Researcher: A tyrosine marks this site, one helical turn from a proline. The target is pumilio homolog 3-like isoform X3 from Dysidea avara, possibly a single domain, and the design is a 76-residue minibinder.

Target sequence: MSVYSSYRETLKHSIIHKPLLDYSLMASEQERADMIEQLRERLVKLLHTNEGFRVAMQCVWHGTAKDRKVIVKSFKTFVKKIAMEEHGHYVLLTMFDCIDDTVLVKKVIMSELADNLSELAAHRHDRRVLLYLLCPRNPIYFNSVVLRVLASGDARNHLKHIVVSFTVQSHHY

Starting binder: MRLSEEEREARLNRIFLRALERYFTRVMREAESSEERRRAAEEFREALRDYPGFSEEELRRVFERALRRVERELSR

The predicted pose of the binder on its target:
């Protein structure tokens, strides 16, 4: 049973996603902050569409540290599903670029990735999130379209350099 | 700040309506003809018909406001 299981329901909701993306890109800082506050617990519901995952990325890039903490918590129990989605996995990559609270990200996101490691690693498509943790922004694994999408938030992401490499390079090789 | 589920939904729907009005206004402004504007309006109305967050009256008012704004701009 799924709210968005039918193709027709997905298309109808995607018509709202495009105006929302346009809004997120053109709104004032105050309007964007208000939007992020209202969306930050619901981003999982947006991730199935091209416009929706981009709205989610806007929320991660332009949100406060509190907003990002709320977003990370809202992904609890959904991390495997998000990682496997054609569009939605971008929000995890963006979150890794914008880590404020490494302990929280490890507790929520990394733990669920680790719990599902065999399944995620088994298929080329599903392992993208794992590859990003090992080799962020590597053009061997991420084509130029993906890299441009991720780079579009760089001017707003003062924390992206901090930590993605901190644990994946461990002695586990 | 803690809000009821109903209050959160209402706030989100107001943002959606505002986003929709701005987007529709931009589409109308960029359209090349009255026929293209009417077609766009009908497409949006049709696509949003079953969306549970908006009433038909809310959608009609959004589209009317956007169209009137653009028509004023185009007339001078």

Modeller: All structures and binding effects here are computed, and none is measured. That tyrosine is target Tyr23. The binder's first helix lies across it and Pro19, while its second helix and the following loop cover target Ile15 and Ile16.

Researcher: Assess whether Ile15→Leu, Ala47→Gly and Asp50→Gly together damage binding.

Modeller: They don't; predicted binding is stable. Leu15, in the first helix, keeps target Tyr23, Met35 and Gln38 and trades Asp34 for Leu39. The glycines give up a contact with target Ile15 and a glancing one with Lys12. The starting design remains the running best.

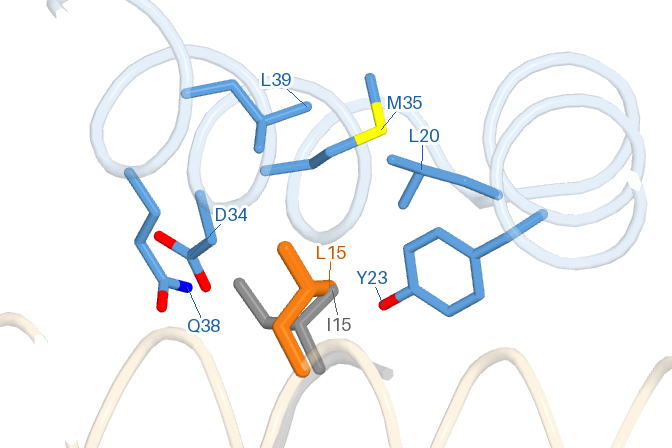
Ile15→Leu near target Tyr23, Met35 and Gln38, with the old side chain gray, the new one orange and target residues blue. Here and below, any dashes link polar atoms that lie close in one sampled model; the text follows the consensus of the predictions, so the two can differ.

Researcher: If Arg18→Phe and Arg22→Tyr were the only differences from the running best, would binding remain the same?

Modeller: No, it is predicted to fall sharply. Both first-helix arginines lay against target Tyr23, with Arg18 hydrogen-bonding to it and Arg22 forming a salt bridge to Glu31. The mutant has no reliable docked structure. Aromatic rings probably cannot replace that combination of reach and charge, though the two changes aren't separated.

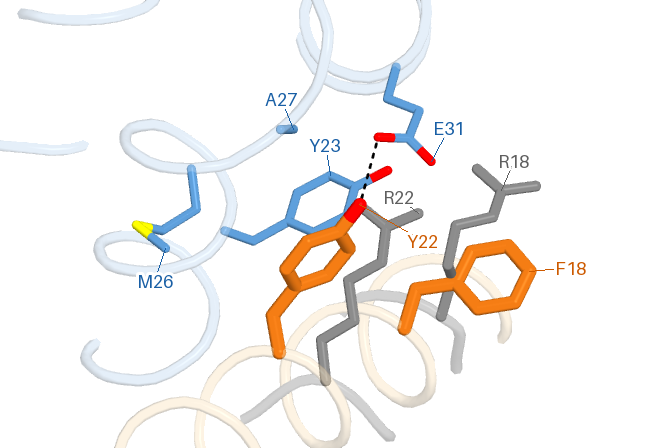
Arg18→Phe and Arg22→Tyr near target Tyr23, Met26 and Glu31.

Researcher: Comment on whether Phe16→Arg with Ala47→Gly favours or disfavours binding.

Modeller: It does neither in the predictions. Phe16, in the first helix, touched target Ile16 and Leu20, while arginine keeps only Ile16. Gly47 just grazes target Ile15. Arginine's long carbon stem may partly stand in for the ring, and binder Ala19 picks up Leu20.

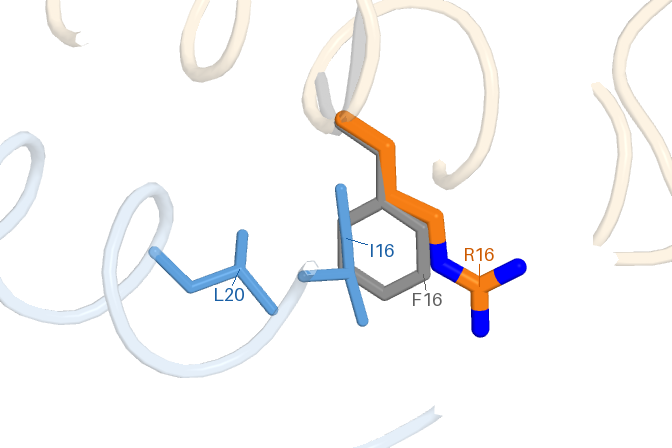
Phe16→Arg beside target Ile16 and Leu20.

Researcher: Could Asp50→Gly alone cost the binder some of its grip?

Modeller: No, the modelled grip stays about as before. This loop aspartate only brushed target Lys12, and glycine makes no lasting contact, so the side chain seems to contribute little.

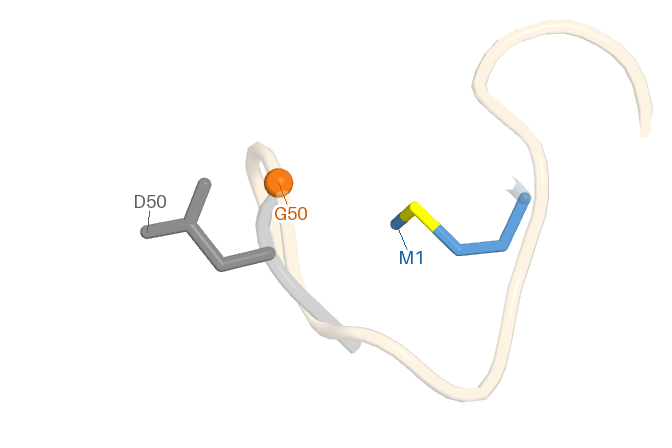
Asp50→Gly with target Met1, the old binder overlaid on the new pose.

Researcher: Do Glu5→Tyr and Tyr23→Gln improve complementarity at the interface?

Modeller: No, predicted binding worsens. Early in the first helix, Tyr5 exchanges a salt bridge to target Arg42 for contact with Tyr7. Further along, the binder's own Tyr23 covered target Lys18, Pro19 and Asp22, but glutamine reaches only Pro19. Losing the broad ring is a plausible cause, although either change could contribute.

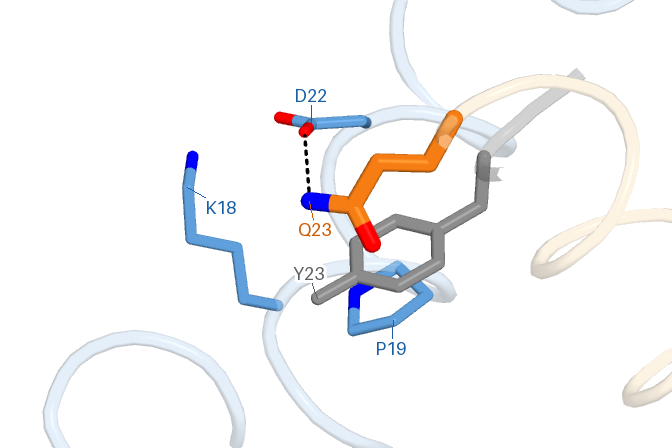
Binder Tyr23→Gln against target Lys18, Pro19 and Asp22.

Researcher: Assess whether Ala19→Glu and Arg26→Ile damage binding.

Modeller: They do; predicted binding suffers badly. Ala19 sat against target Pro19 and Tyr23, and Arg26, two turns along the same helix, paired with target Asp22. No trustworthy pose emerges for the mutant. Glutamate probably forces bulk and charge into a snug nonpolar spot, while isoleucine cannot form the salt bridge.

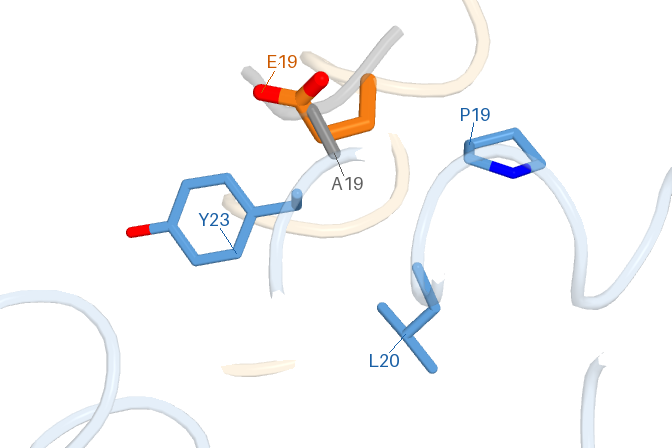
Ala19→Glu near target Pro19, Leu20 and Tyr23.

Researcher: If Ala47→Lys and Tyr51→Phe were the only differences from the running best, would binding remain the same?

Modeller: Yes, it is expected to stay about the same. In the second helix, Lys47 touches target Ile15 as alanine did. In the loop, Phe51 keeps target His13 and shifts from Ile16 to Ile15. The ring appears to do the job without its hydroxyl.

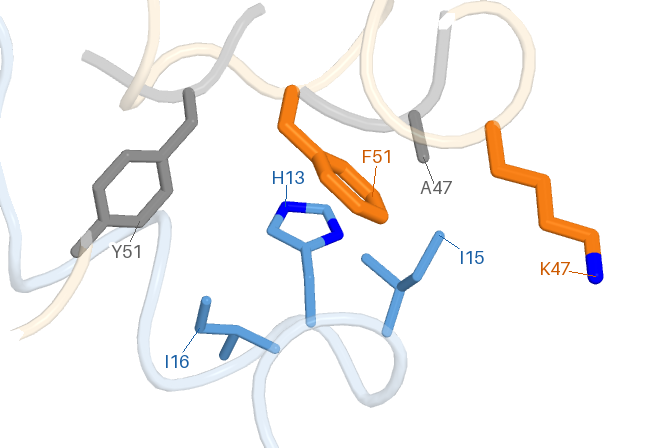
Ala47→Lys and Tyr51→Phe around target His13, Ile15 and Ile16.

Researcher: Comment on whether Arg8→Leu, Phe44→Ile and Ala47→Leu favour or disfavour binding.

Modeller: Together they disfavour predicted binding. In the first helix, Leu8 gives up a salt bridge to target Glu41 and only skims Gln38. In the second, Ile44 loses the hold phenylalanine had on target Ile15, though Leu47 still touches it. The lost charge pair and the lost ring are both possible causes.

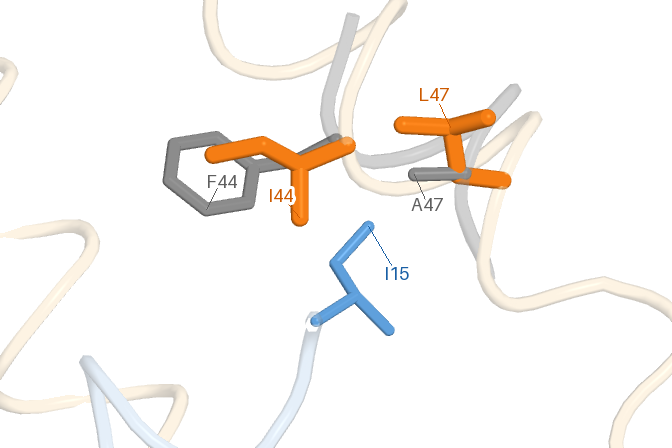
Phe44→Ile and Ala47→Leu beside target Ile15.

Researcher: Could Leu20→Pro cost the binder some of its grip?

Modeller: Yes, the modelled grip loosens greatly. Binder Leu20 rested on target Pro19, whereas the new proline meets Ile16, and binder Glu9 loses its salt bridge to Arg42. Proline cannot donate a backbone hydrogen bond, so it probably distorts the first helix, which carries most of the interface.

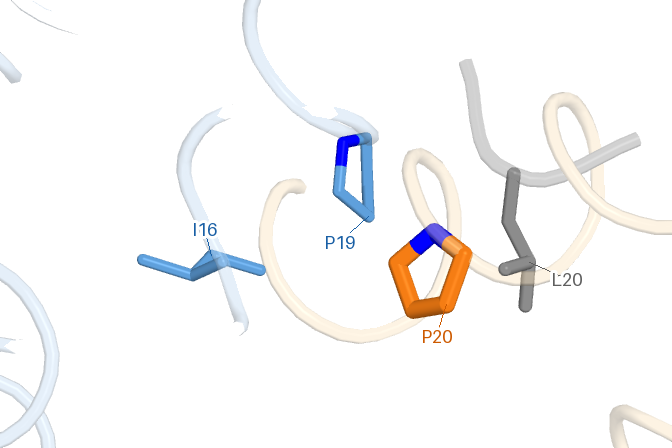
Binder Leu20→Pro near target Ile16 and Pro19.

Researcher: Do Ala19→Leu and Ala47→Leu improve complementarity?

Modeller: No, predicted binding is far worse. The alanines touched target Pro19 and Tyr23, and Ile15, respectively, and the mutant cannot be placed with confidence. Leu47 allowed a docked structure earlier, so suspicion falls on position 19. Both glutamate and leucine there accompany a large loss, suggesting a lack of room, though neither appears alone.

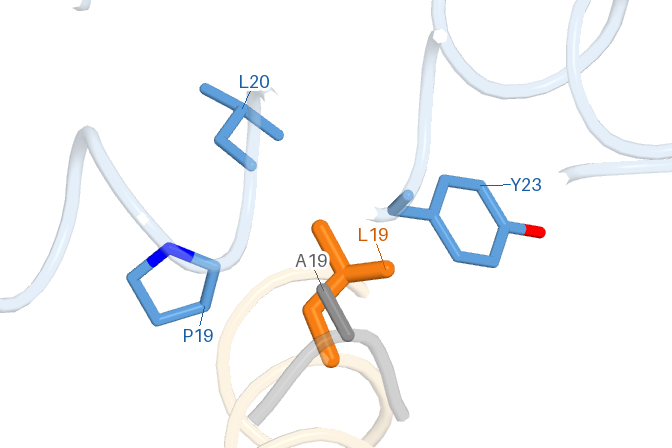
Ala19→Leu facing target Pro19, Leu20 and Tyr23.

Researcher: Assess whether Phe16→His and Arg26→Ser damage binding.

Modeller: They do; computed binding suffers. His16 keeps target Ile16 and Leu20 and even adds a hydrogen bond to Tyr7, but Ser26 loses the salt bridge to Asp22. Since position 16 tolerated arginine, the lost bridge is the likelier cause, though a polar ring on this greasy patch may also cost something.

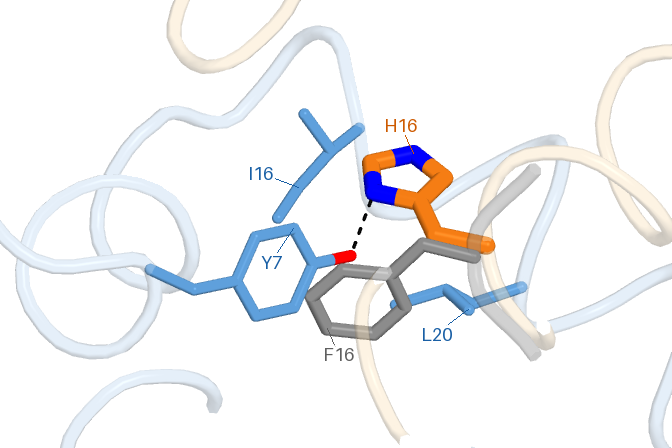
Phe16→His among target Tyr7, Ile16 and Leu20.

Researcher: If Phe16→Leu were the only difference from the running best, would binding remain the same?

Modeller: No, it is predicted to increase. Leucine retains target Ile16 and Leu20 and also reaches Leu11. A branched nonpolar side chain seems to nest among these three better than either ring or arginine does. This mutant becomes the running best.

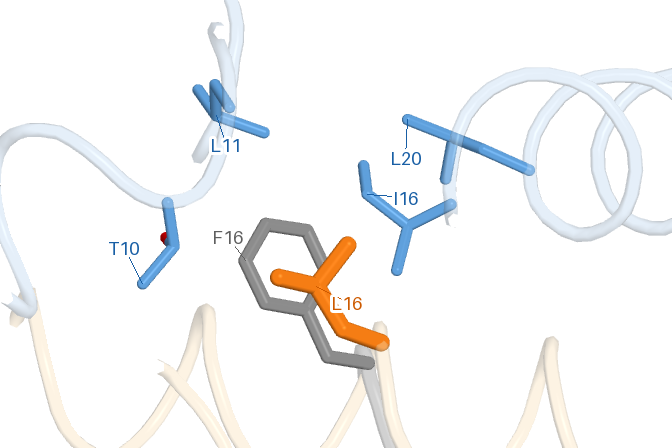
Phe16→Leu among target Thr10, Leu11, Ile16 and Leu20.

Researcher: Comment on whether Ile15→Leu, Glu30→Gln and Phe44→Trp favour or disfavour binding.

Modeller: They favour predicted binding. Leu15 keeps target Tyr23, Met35 and Gln38, and position 30 has no steady contact either way. Phe44 makes no lasting contact in the Leu16 design, but the larger tryptophan reaches target Ile15 and Pro19. Elsewhere, binder Arg11 gains salt bridges to Asp34 and Glu37, while Arg18 lets go of Tyr23. The added ring surface is a plausible explanation, but no mutant isolates it. All three changes join the running best.

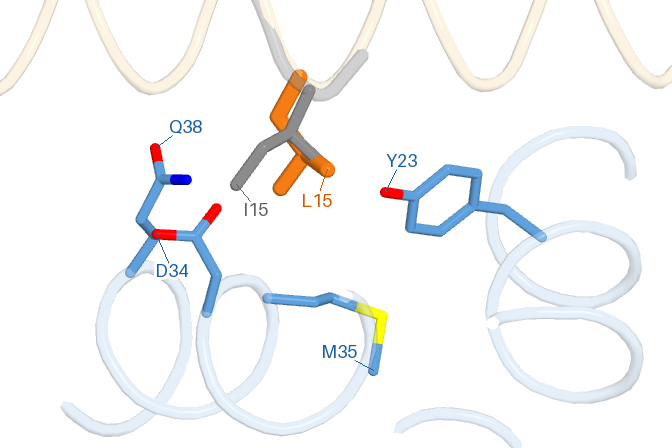
Binder Ile15→Leu near target Tyr23, Asp34, Met35 and Gln38.

Researcher: Could Glu5→Trp and Leu48→Trp cost the binder some of its grip?

Modeller: No, the modelled grip tightens. Position 5 has no steady contact by now, before or after the change. In the second helix, Leu48 touched only target Ile15, whereas tryptophan spans Ile15, Ile16 and Pro19. Binder Arg18 also returns to Tyr23, giving up a bridge to Asp34. Broader cover of the nonpolar patch is the likely reason, though the changes come as a pair. Both are carried forward.

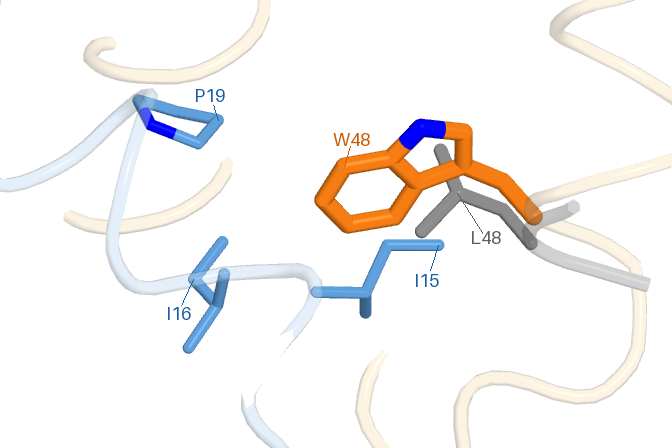
Leu48→Trp against target Ile15, Ile16 and Pro19.

Researcher: Does Glu9→Lys improve complementarity?

Modeller: No, predicted binding is essentially unchanged. In the running best, this first-helix glutamate lies against target Tyr7, and lysine does likewise. That contact apparently depends little on charge. Glu9 stays.

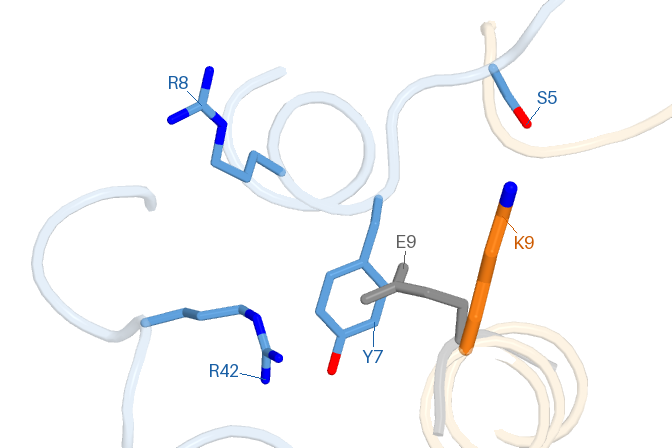
Glu9→Lys near target Ser5, Tyr7, Arg8 and Arg42.

Researcher: Which design is best overall?

Modeller: The one combining Glu5→Trp, Ile15→Leu, Phe16→Leu, Glu30→Gln, Phe44→Trp and Leu48→Trp. It is predicted to bind far better than the start, with a confidently modelled interface.

Final binder: MRLSWEEREARLNRLLLRALERYFTRVMRQAESSEERRRAAEEWREAWRDYPGFSEEELRRVFERALRRVERELSR

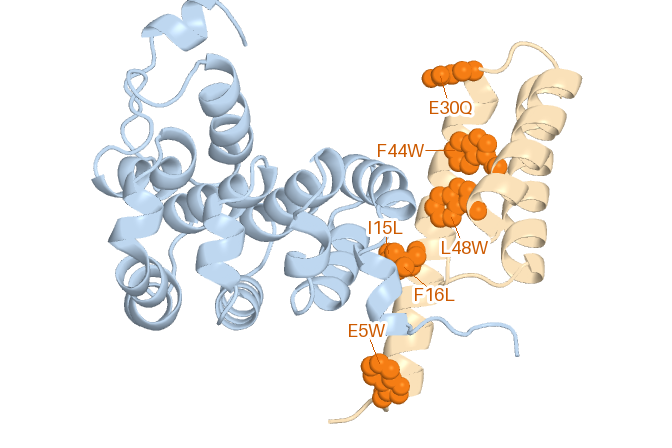
The whole final complex, with the target pale blue, the binder pale orange and side chains that differ from the start as orange spheres.

Researcher: What does this target want from a binder?

Modeller: The predictions favour close nonpolar cover of target Leu11, Ile15, Ile16, Pro19 and Leu20. Leucine at binder position 16 has the clearest support, followed by a large ring from the second helix. Trp48 fills that role in the final model, where Trp44 no longer makes steady contact. Rings at binder positions 23, 51 and 54 extend the cover, and leucine or isoleucine at 15 suits target Tyr23 and Met35.

Around that core, the predictions favour arginines: binder Arg18 and Arg22 on target Tyr23, with Arg22 also reaching Glu31, Arg26 on Asp22, and Arg11 on Asp34 and Glu37. Positions 9 and 50 look forgiving. The things to avoid are proline within the first helix and, judging from paired changes, bulk in place of Ala19, a smaller polar residue at binder position 23, and loss of the arginines at 18, 22 and 26.